# Mutating a nanobody against At5g57860

The target is At5g57860, from Streptophytina.

Target sequence: MAMYIRVKRMKTTYFIQCDPTETVLDVKQKLFALIEQPVNNQRLVLMSTEEVLEDSKSLADQKVENDAVVALTLKKDDNEFEDVNIAQPTDFSLS

Starting nanobody, numbered sequentially like the target: QVKLEESGGGLVQAGGSLRLSCAASGRSLSDYSVGWFRQTPGKERELVAAINPDGSYIHYADSVKGRFTISRDNAKSTVYLQMNSLKPEDTAVYYCAAALWNTLIIYWGPGTQVTVSS

In silico complex, binder last:
Amino acid sequence: MAMYIRVKRMKTTYFIQCDPTETVLDVKQKLFALIEQPVNNQRLVLMSTEEVLEDSKSLADQKVENDAVVALTLKKDDNEFEDVNIAQPTDFSLS
Amino acid sequence: QVKLEESGGGLVQAGGSLRLSCAASGRSLSDYSVGWFRQTPGKERELVAAINPDGSYIHYADSVKGRFTISRDNAKSTVYLQMNSLKPEDTAVYYCAAALWNTLIIYWGPGTQVTVSS
Repeated sequence: MAMYIRVKRMKTTYFIQCDPTETVLDVKQKLFALIEQPVNNQRLVLMSTEEVLEDSKSLADQKVENDAVVALTLKKDDNEFEDVNIAQPTDFSLS
Repeated sequence: QVKLEESGGGLVQAGGSLRLSCAASGRSLSDYSVGWFRQTPGKERELVAAINPDGSYIHYADSVKGRFTISRDNAKSTVYLQMNSLKPEDTAVYYCAAALWNTLIIYWGPGTQVTVSS
């Protein structure tokens, strides 16, 4: 069953075609091919739950559904990840 | 708020070409990633092609790679899908979608029908 997710970082949204049975690692490998950032530097956060996605689990197991919004943050020089900069429903404002 | 409208759909014979346009009103598309999706009855929408705001990243579904080309003209707030070497399997309603990087909101156009006869 085909699905897509919206992976967001900085000024870009990546529409990533995937399958519910794929692992988060599989998605990170697709992102590596696109942005040239190693999997170990990537952190994915499912915006509906605000939970960090685990590499070894499938999208379905972690409740990642079609059209899901996933924040991508990268590891910084101090070994910490960037902050998520996506408006949450409770922080939403029209502009 | 972004209002999107697709145009350029229609009936074409296999092997032919069509160019779809996705025009925005209300706000410029210059900050938006835009995707083209298609849907046949009884199936979910599938991603066909996508382009980021400055055009530096472009993606195609395997089924259309080499035949379709996505491009954008930010001055006209328009994104295009050039469809060449069309096959009957390309028959679908084609939708454009626009997404801003820092919100959960996605805007969809109403769709345009593409029919490829054998």

Nothing here is measured in a lab: every structure and outcome is a computer prediction.

## Trial 1: serine 33 to tyrosine, valine 34 to asparagine, leucine 100 to tyrosine

The nanobody's Ser33 (CDR1) rests against target Thr13 and hydrogen-bonds to its backbone. Val34 grazes target Phe15, and the backbone of Leu100 (CDR3) bonds to target Lys8. Is this variant a stronger or weaker binding candidate?

Prediction: Much weaker, with no reliable binding pose. Tyrosine may crowd position 33, though any of the mutations could be responsible. The starting design remains the current lead.

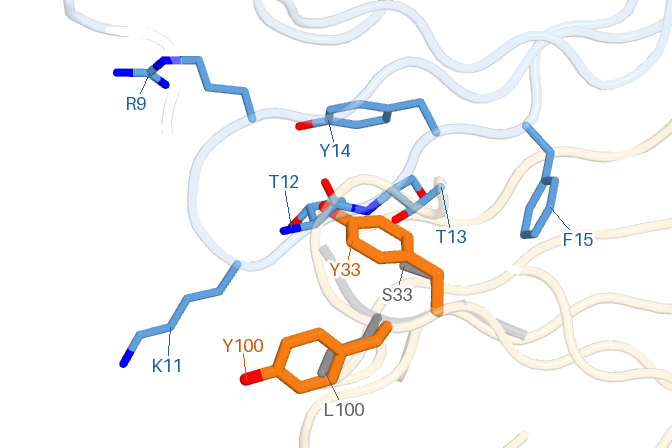
Tyr33 and Tyr100 overlaid on the earlier pose near target Thr13 and Phe15, with old side chains gray, new ones orange and target residues blue. In every panel, a dashed line is a polar contact in that particular model; the description keeps to bonds found in a majority of the models.

## Trial 2: leucine 104 to aspartate

Leu104 (CDR3) nestles against target Met47, Val69 and Pro89, while its backbone bonds to target Arg6. Should we expect aspartate to boost binding?

Prediction: No, expect a decline. The pose becomes uncertain, probably because burying a charge in this greasy patch is costly. Leucine stays.

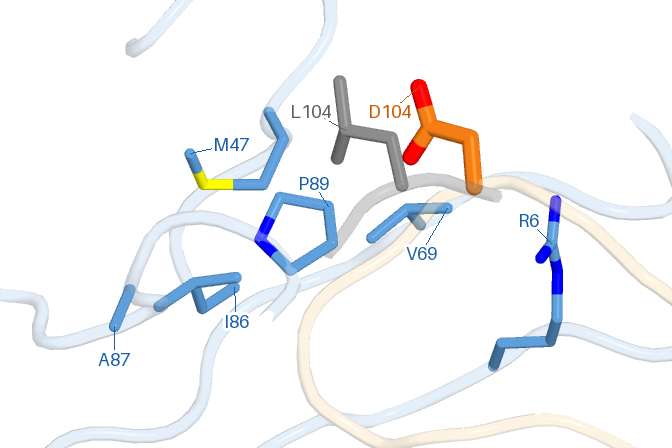
Leucine 104 to aspartate, with target Met47, Val69 and Pro89.

## Trial 3: histidine 59 to aspartate, leucine 100 to tyrosine, leucine 104 to phenylalanine

His59 (CDR2) brushes target Phe15, Leu100 bonds to target Lys8, and Leu104 occupies the greasy patch. Do these mutations reduce binding?

Prediction: No, they increase it. Phe104 keeps leucine's contacts and adds target Ile86 and Gln88. Asp59 meets target Leu34 and Tyr100 keeps the backbone bond, while nanobody Trp101 loses target Thr12. Fuller packing at 104 is a plausible explanation, but no mutation is isolated. All three enter the current lead.

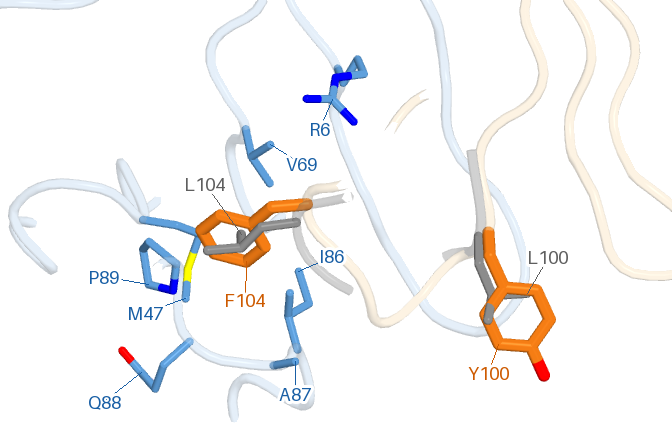
Phe104 and Tyr100, with target Met47, Ile86, Gln88 and Pro89.

## Trial 4: serine 33 to glycine

Ser33 still sits against target Thr13, bonded to its backbone. Does glycine damage the interface?

Prediction: Yes, binding likely suffers badly, and no convincing pose emerges. Glycine removes the hydroxyl and loosens the backbone, suggesting that smallness alone is not enough. Serine stays.

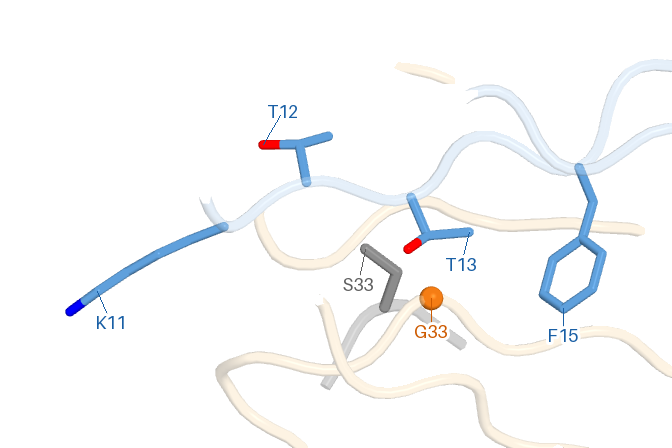
Serine 33 to glycine, beside target Thr12 and Thr13.

## Trial 5: asparagine 52 to glutamate, asparagine 102 to isoleucine, isoleucine 106 to tyrosine

Asn52 (CDR2) hydrogen-bonds to target Thr12. In CDR3, Asn102 pairs backbones with target Ala87, and Ile106 lies against target Arg6 and Phe15. Does this make a stronger or weaker candidate?

Prediction: Far weaker, without a dependable pose. Glutamate could upset the Thr12 bond, or tyrosine could fit poorly, but the effects cannot be separated. None is kept.

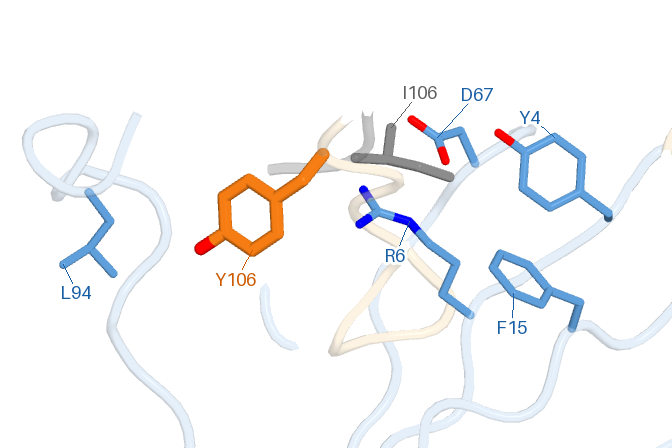
Isoleucine 106 to tyrosine, overlaid on the earlier pose near target Tyr4, Arg6 and Phe15.

## Trial 6: tyrosine 107 to threonine

Tyr107 (CDR3) has no consistent contact with the target. Should we expect threonine to boost binding?

Prediction: No, expect a steep decline and an unresolved pose. Target contacts do not explain this; perhaps the ring supports the loop's shape. Tyrosine stays.

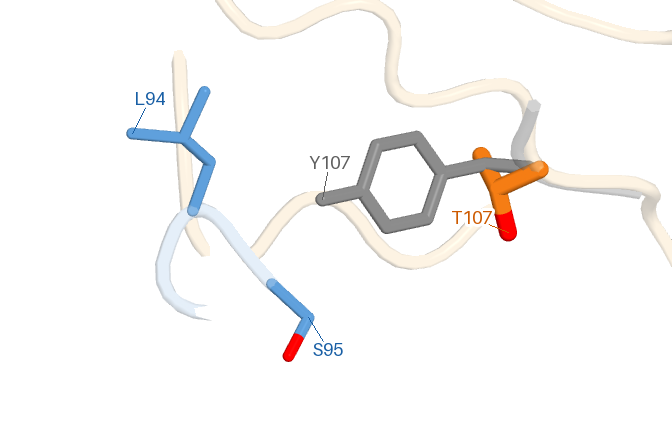
Tyrosine 107 to threonine, overlaid on the earlier pose with target Leu94 and Ser95.

## Trial 7: aspartate 31 to asparagine, proline 53 to threonine, tyrosine 100 to isoleucine

Asp31 (CDR1) skims target Lys11, Pro53 (CDR2) leans on that lysine, and Tyr100 bonds to target Lys8 through its backbone. Do these mutations reduce binding?

Prediction: Yes, sharply, leaving no trustworthy pose. Losing a negative charge, a rigid proline or an aromatic ring could each matter. The current lead stands.

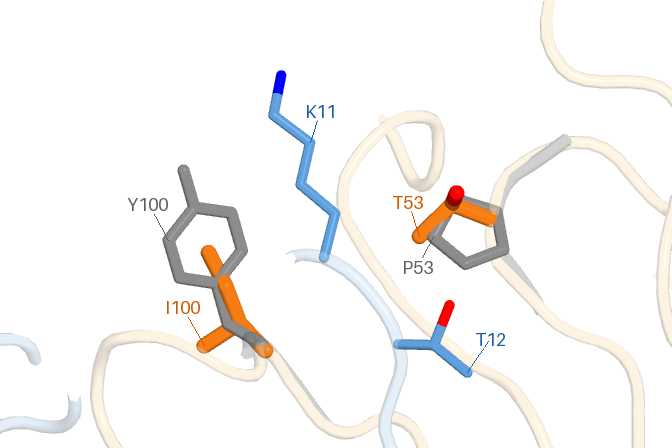
Ile100 and Thr53 overlaid on the earlier pose, with target Lys11 and Thr12.

## Trial 8: serine 33 to phenylalanine, aspartate 59 to tyrosine, isoleucine 106 to methionine

These nanobody residues touch target Thr13, Leu34, and Arg6 with Phe15, respectively. Does replacing them damage the interface?

Prediction: Yes, binding likely suffers severely, and the pose is unsettled. Like glycine and tyrosine, phenylalanine cannot reproduce serine's short hydrogen bond, although the other mutations may contribute. All are dropped.

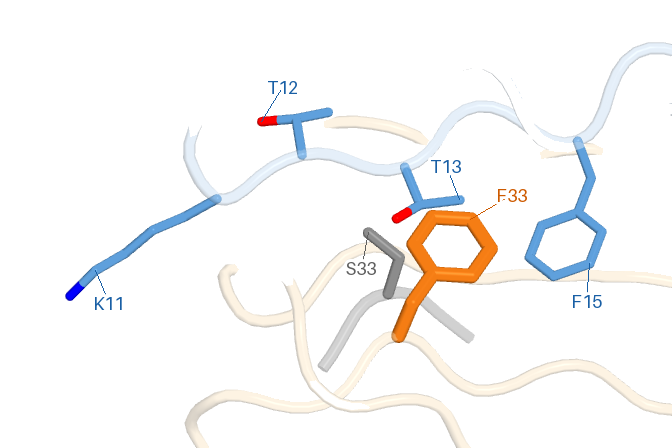
Serine 33 to phenylalanine, near target Thr13 and Phe15.

## Trial 9: asparagine 52 to aspartate, asparagine 102 to aspartate, phenylalanine 104 to proline

Asn52 bonds to target Thr12 and Asn102 to target Ala87, while Phe104 covers the greasy patch and bonds to target Arg6. Is this candidate stronger or weaker?

Prediction: Much weaker, with no credible pose. Proline has neither phenylalanine's reach nor a backbone NH, making it a suspect alongside the added charges. Nothing carries forward.

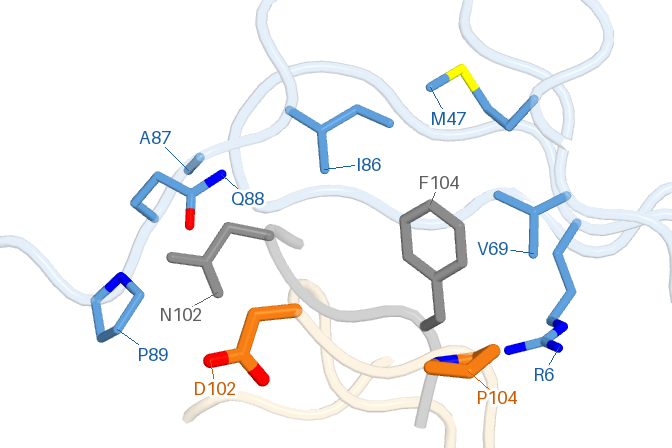
Pro104 and Asp102, with target Arg6, Met47 and Ala87.

## Trial 10: alanine 99 to asparagine

Ala99 (CDR3) rests on target Thr13. Should we expect asparagine to boost binding?

Prediction: No, expect a large drop and an uncertain pose. The neutral amide may lose its surrounding water without gaining enough in return. Alanine stays.

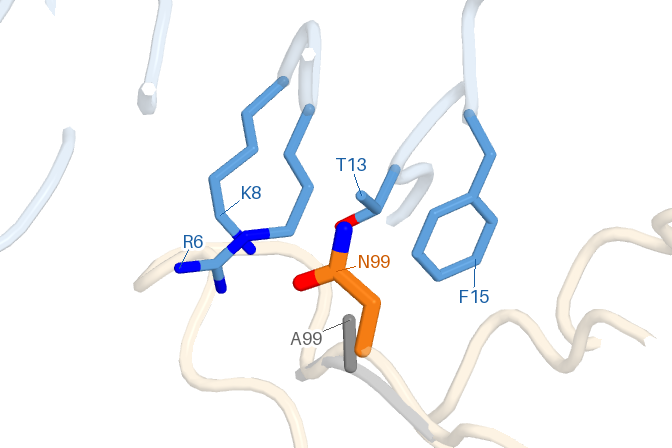
Alanine 99 to asparagine, overlaid on the earlier pose near target Arg6, Lys8 and Thr13.

## Trial 11: isoleucine 105 to glutamine

Ile105 (CDR3) makes only glancing contact with target Arg6. Does glutamine reduce binding?

Prediction: No, it increases it. Gln105 lightly brushes target Arg6, Phe92 and Leu94. Elsewhere, nanobody Glu44 reaches target Ala2, and nanobody Tyr57 reaches target Thr12. A polar side chain may suit this peripheral spot, though such faint contacts explain little. Gln105 joins the current lead.

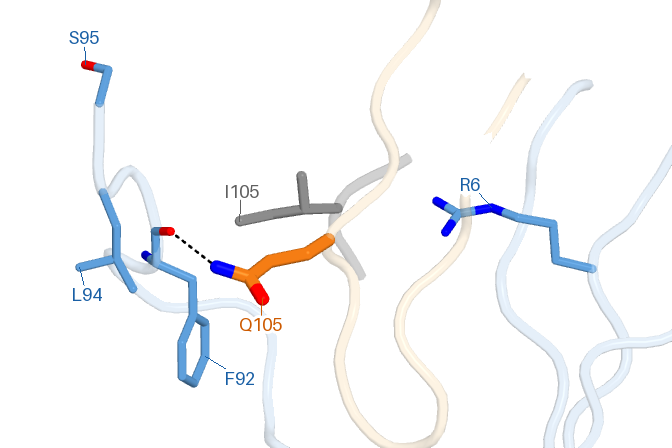
Isoleucine 105 to glutamine, with target Arg6, Phe92 and Leu94.

## Trial 12: tyrosine 57 to phenylalanine, aspartate 59 to threonine, isoleucine 106 to arginine

Tyr57 (CDR2) lies across target Thr12, Tyr14 and Leu34. Asp59 also touches that leucine, and Ile106 meets target Arg6. Do these mutations damage the interface?

Prediction: Yes, binding likely suffers greatly, with no clear pose. Arginine at 106 could repel target Arg6, but this trial cannot assign blame. The current lead holds.

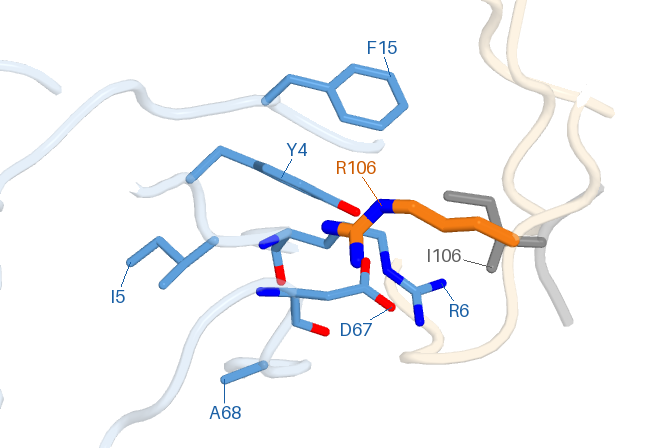
Isoleucine 106 to arginine, overlaid on the earlier pose near target Arg6, Phe15 and Asp67.

## Trial 13: aspartate 31 to asparagine

In the current lead, Asp31 forms a salt bridge with target Lys11. Does asparagine alone make a stronger or weaker candidate?

Prediction: Far weaker, and no firm pose remains. Asparagine has nearly the same shape but no charge, so the salt bridge probably matters. Aspartate stays.

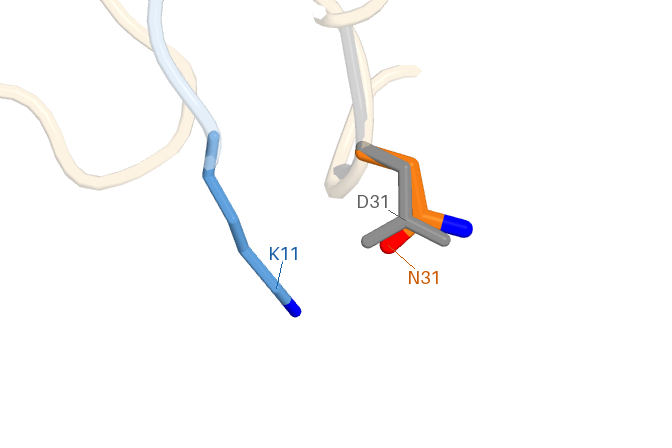
Aspartate 31 to asparagine, overlaid on the earlier pose beside target Lys11.

## Trial 14: tyrosine 100 to phenylalanine

Tyr100 holds target Lys8 through its backbone. Should we expect removing its hydroxyl to boost binding?

Prediction: No, expect a major decline. The backbone bond survives and nanobody Trp101 regains target Thr12. However, nanobody Asn52 loses its bond to that threonine, Tyr57 slips off it, and Glu44 leaves target Ala2. The hydroxyl's role is unclear and may be indirect. Tyrosine stays.

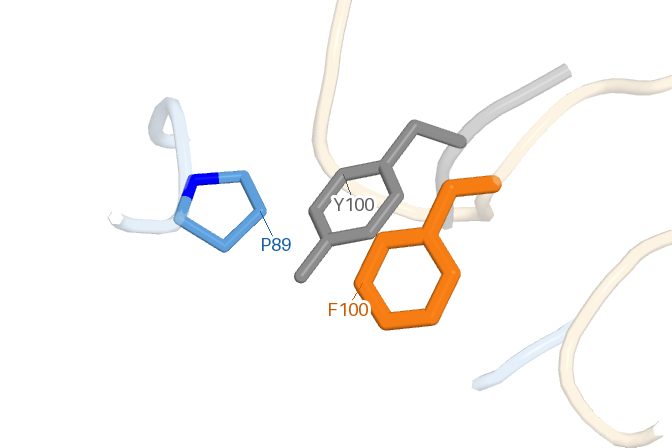
Tyrosine 100 to phenylalanine, with target Pro89.

## Trial 15: aspartate 59 to phenylalanine

Asp59 sits against target Leu34. Does phenylalanine reduce binding?

Prediction: Yes, it reduces it. Phe59 meets target Gln17 instead. Nanobody Asn52 releases target Thr12 as Ser33 and Pro53 engage it, while Tyr100 gains a backbone bond to target Thr13 and Glu44 loses target Ala2. The ring seems to nudge the interface into a poorer arrangement. Aspartate stays.

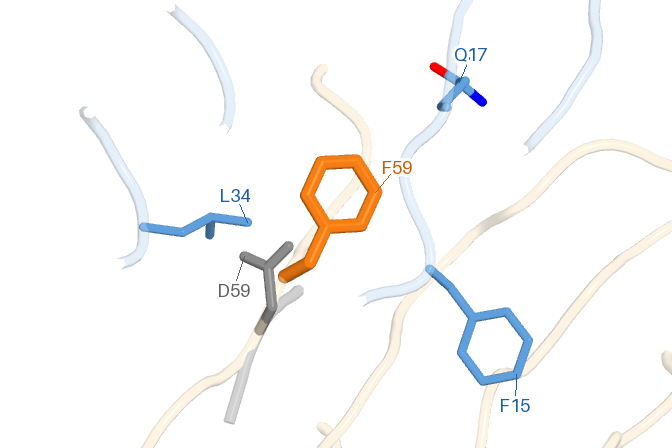
Aspartate 59 to phenylalanine, with target Phe15, Gln17 and Leu34.

## Trial 16: alanine 99 to aspartate

Ala99 now touches target Thr13 and Phe15. Does aspartate damage the interface?

Prediction: No, it likely benefits binding. Asp99 forms salt bridges with target Arg6 and Lys8 and hydrogen-bonds to Thr13, although its Phe15 contact and nanobody Glu44's contact with target Ala2 disappear. Similarly shaped asparagine fared poorly in an earlier lead, which points to charge as the advantage. Asp99 enters the current lead.

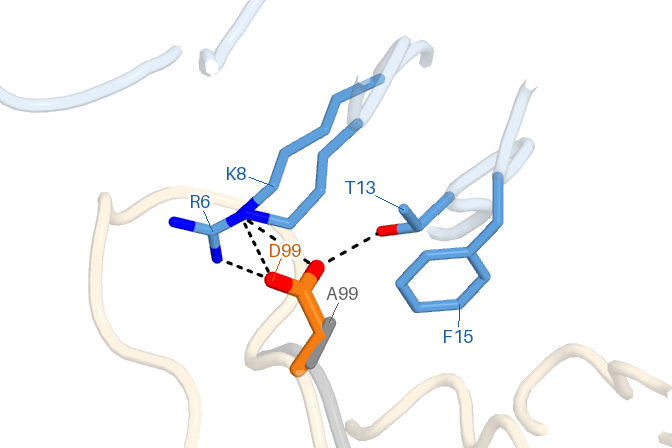
Alanine 99 to aspartate, with target Arg6, Lys8 and Thr13.

## Trial 17: phenylalanine 104 to tryptophan

Phe104 contacts target Met47, Val69, Ile86, Gln88 and Pro89, with a backbone bond to Arg6. Does tryptophan make a stronger or weaker candidate?

Prediction: Weaker, it seems. Trp104 adds target Ser48 and a hydrogen bond to the target's Ala87 backbone, but loses Ile86. The larger ring may fit less snugly despite its new bond. Phenylalanine stays.

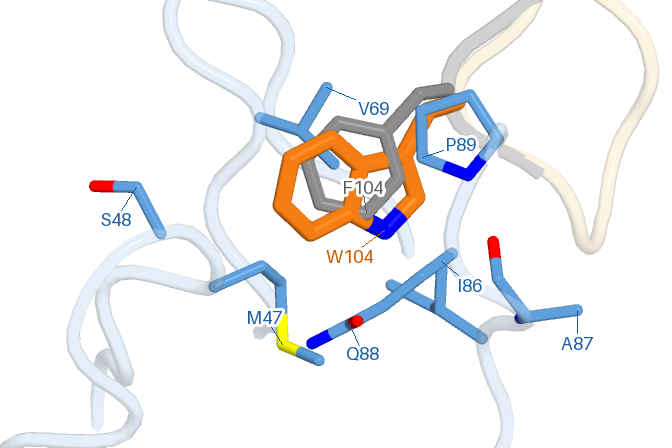
Phenylalanine 104 to tryptophan, with target Ser48, Ile86 and Ala87.

## Trial 18: isoleucine 106 to phenylalanine

Ile106 rests against target Arg6. Should we expect phenylalanine to boost binding?

Prediction: No, expect a steep decline. Phe106 keeps that contact and adds target Tyr4, Phe15 and Asp67, so lost packing is not the explanation. The ring may crowd the area around target Arg6. Isoleucine stays.

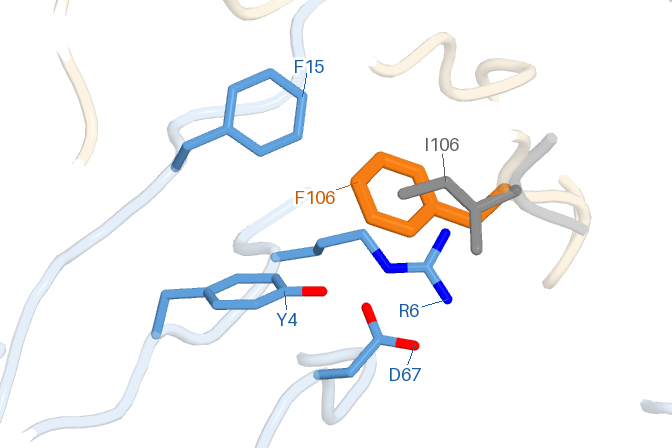
Isoleucine 106 to phenylalanine, with target Tyr4, Arg6, Phe15 and Asp67.

## What this target wants from a binder

The best design comes from trial 16 and carries Asp59, Asp99, Tyr100, Phe104 and Gln105. Its interface is confidently modelled, and its predicted binding is far better than the starting nanobody's.

Final sequence: QVKLEESGGGLVQAGGSLRLSCAASGRSLSDYSVGWFRQTPGKERELVAAINPDGSYIDYADSVKGRFTISRDNAKSTVYLQMNSLKPEDTAVYYCAADYWNTFQIYWGPGTQVTVSS

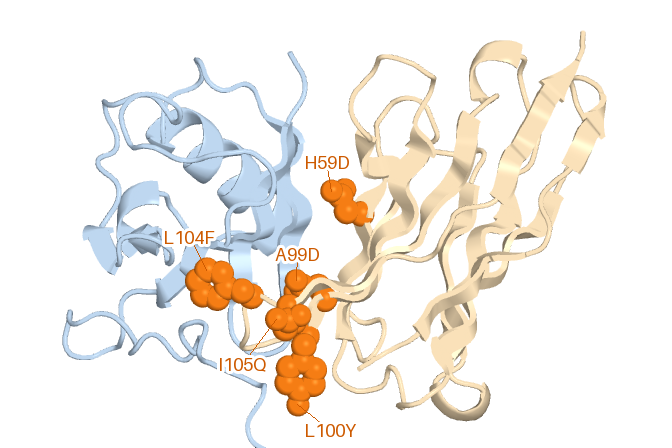
The final complex, with the target pale blue, the nanobody pale orange and mutated side chains as orange spheres.

The predictions favor negative charge facing the target's basic residues: nanobody Asp99 against Arg6 and Lys8, and Asp31 against Lys11. They also favor a hydrophobic side chain at 104, with phenylalanine ahead of tryptophan on the target's Met47, Val69 and Pro89 patch.

Around these, CDR3 backbone bonds hold target Arg6, Lys8 and Ala87. Small, polar Ser33 bonds to target Thr13, and Asn52 to target Thr12. Framework residues Phe37 and Leu47, never mutated here, cover target Phe15. Tyrosine is preferred at 100 and 107, and glutamine at 105, for reasons the contacts leave unclear.

The predictions argue against neutral amides at 31 and 99, glycine at 33, aspartate at 104, and phenylalanine at 59 or 106. Extra contacts alone do not guarantee better predicted binding.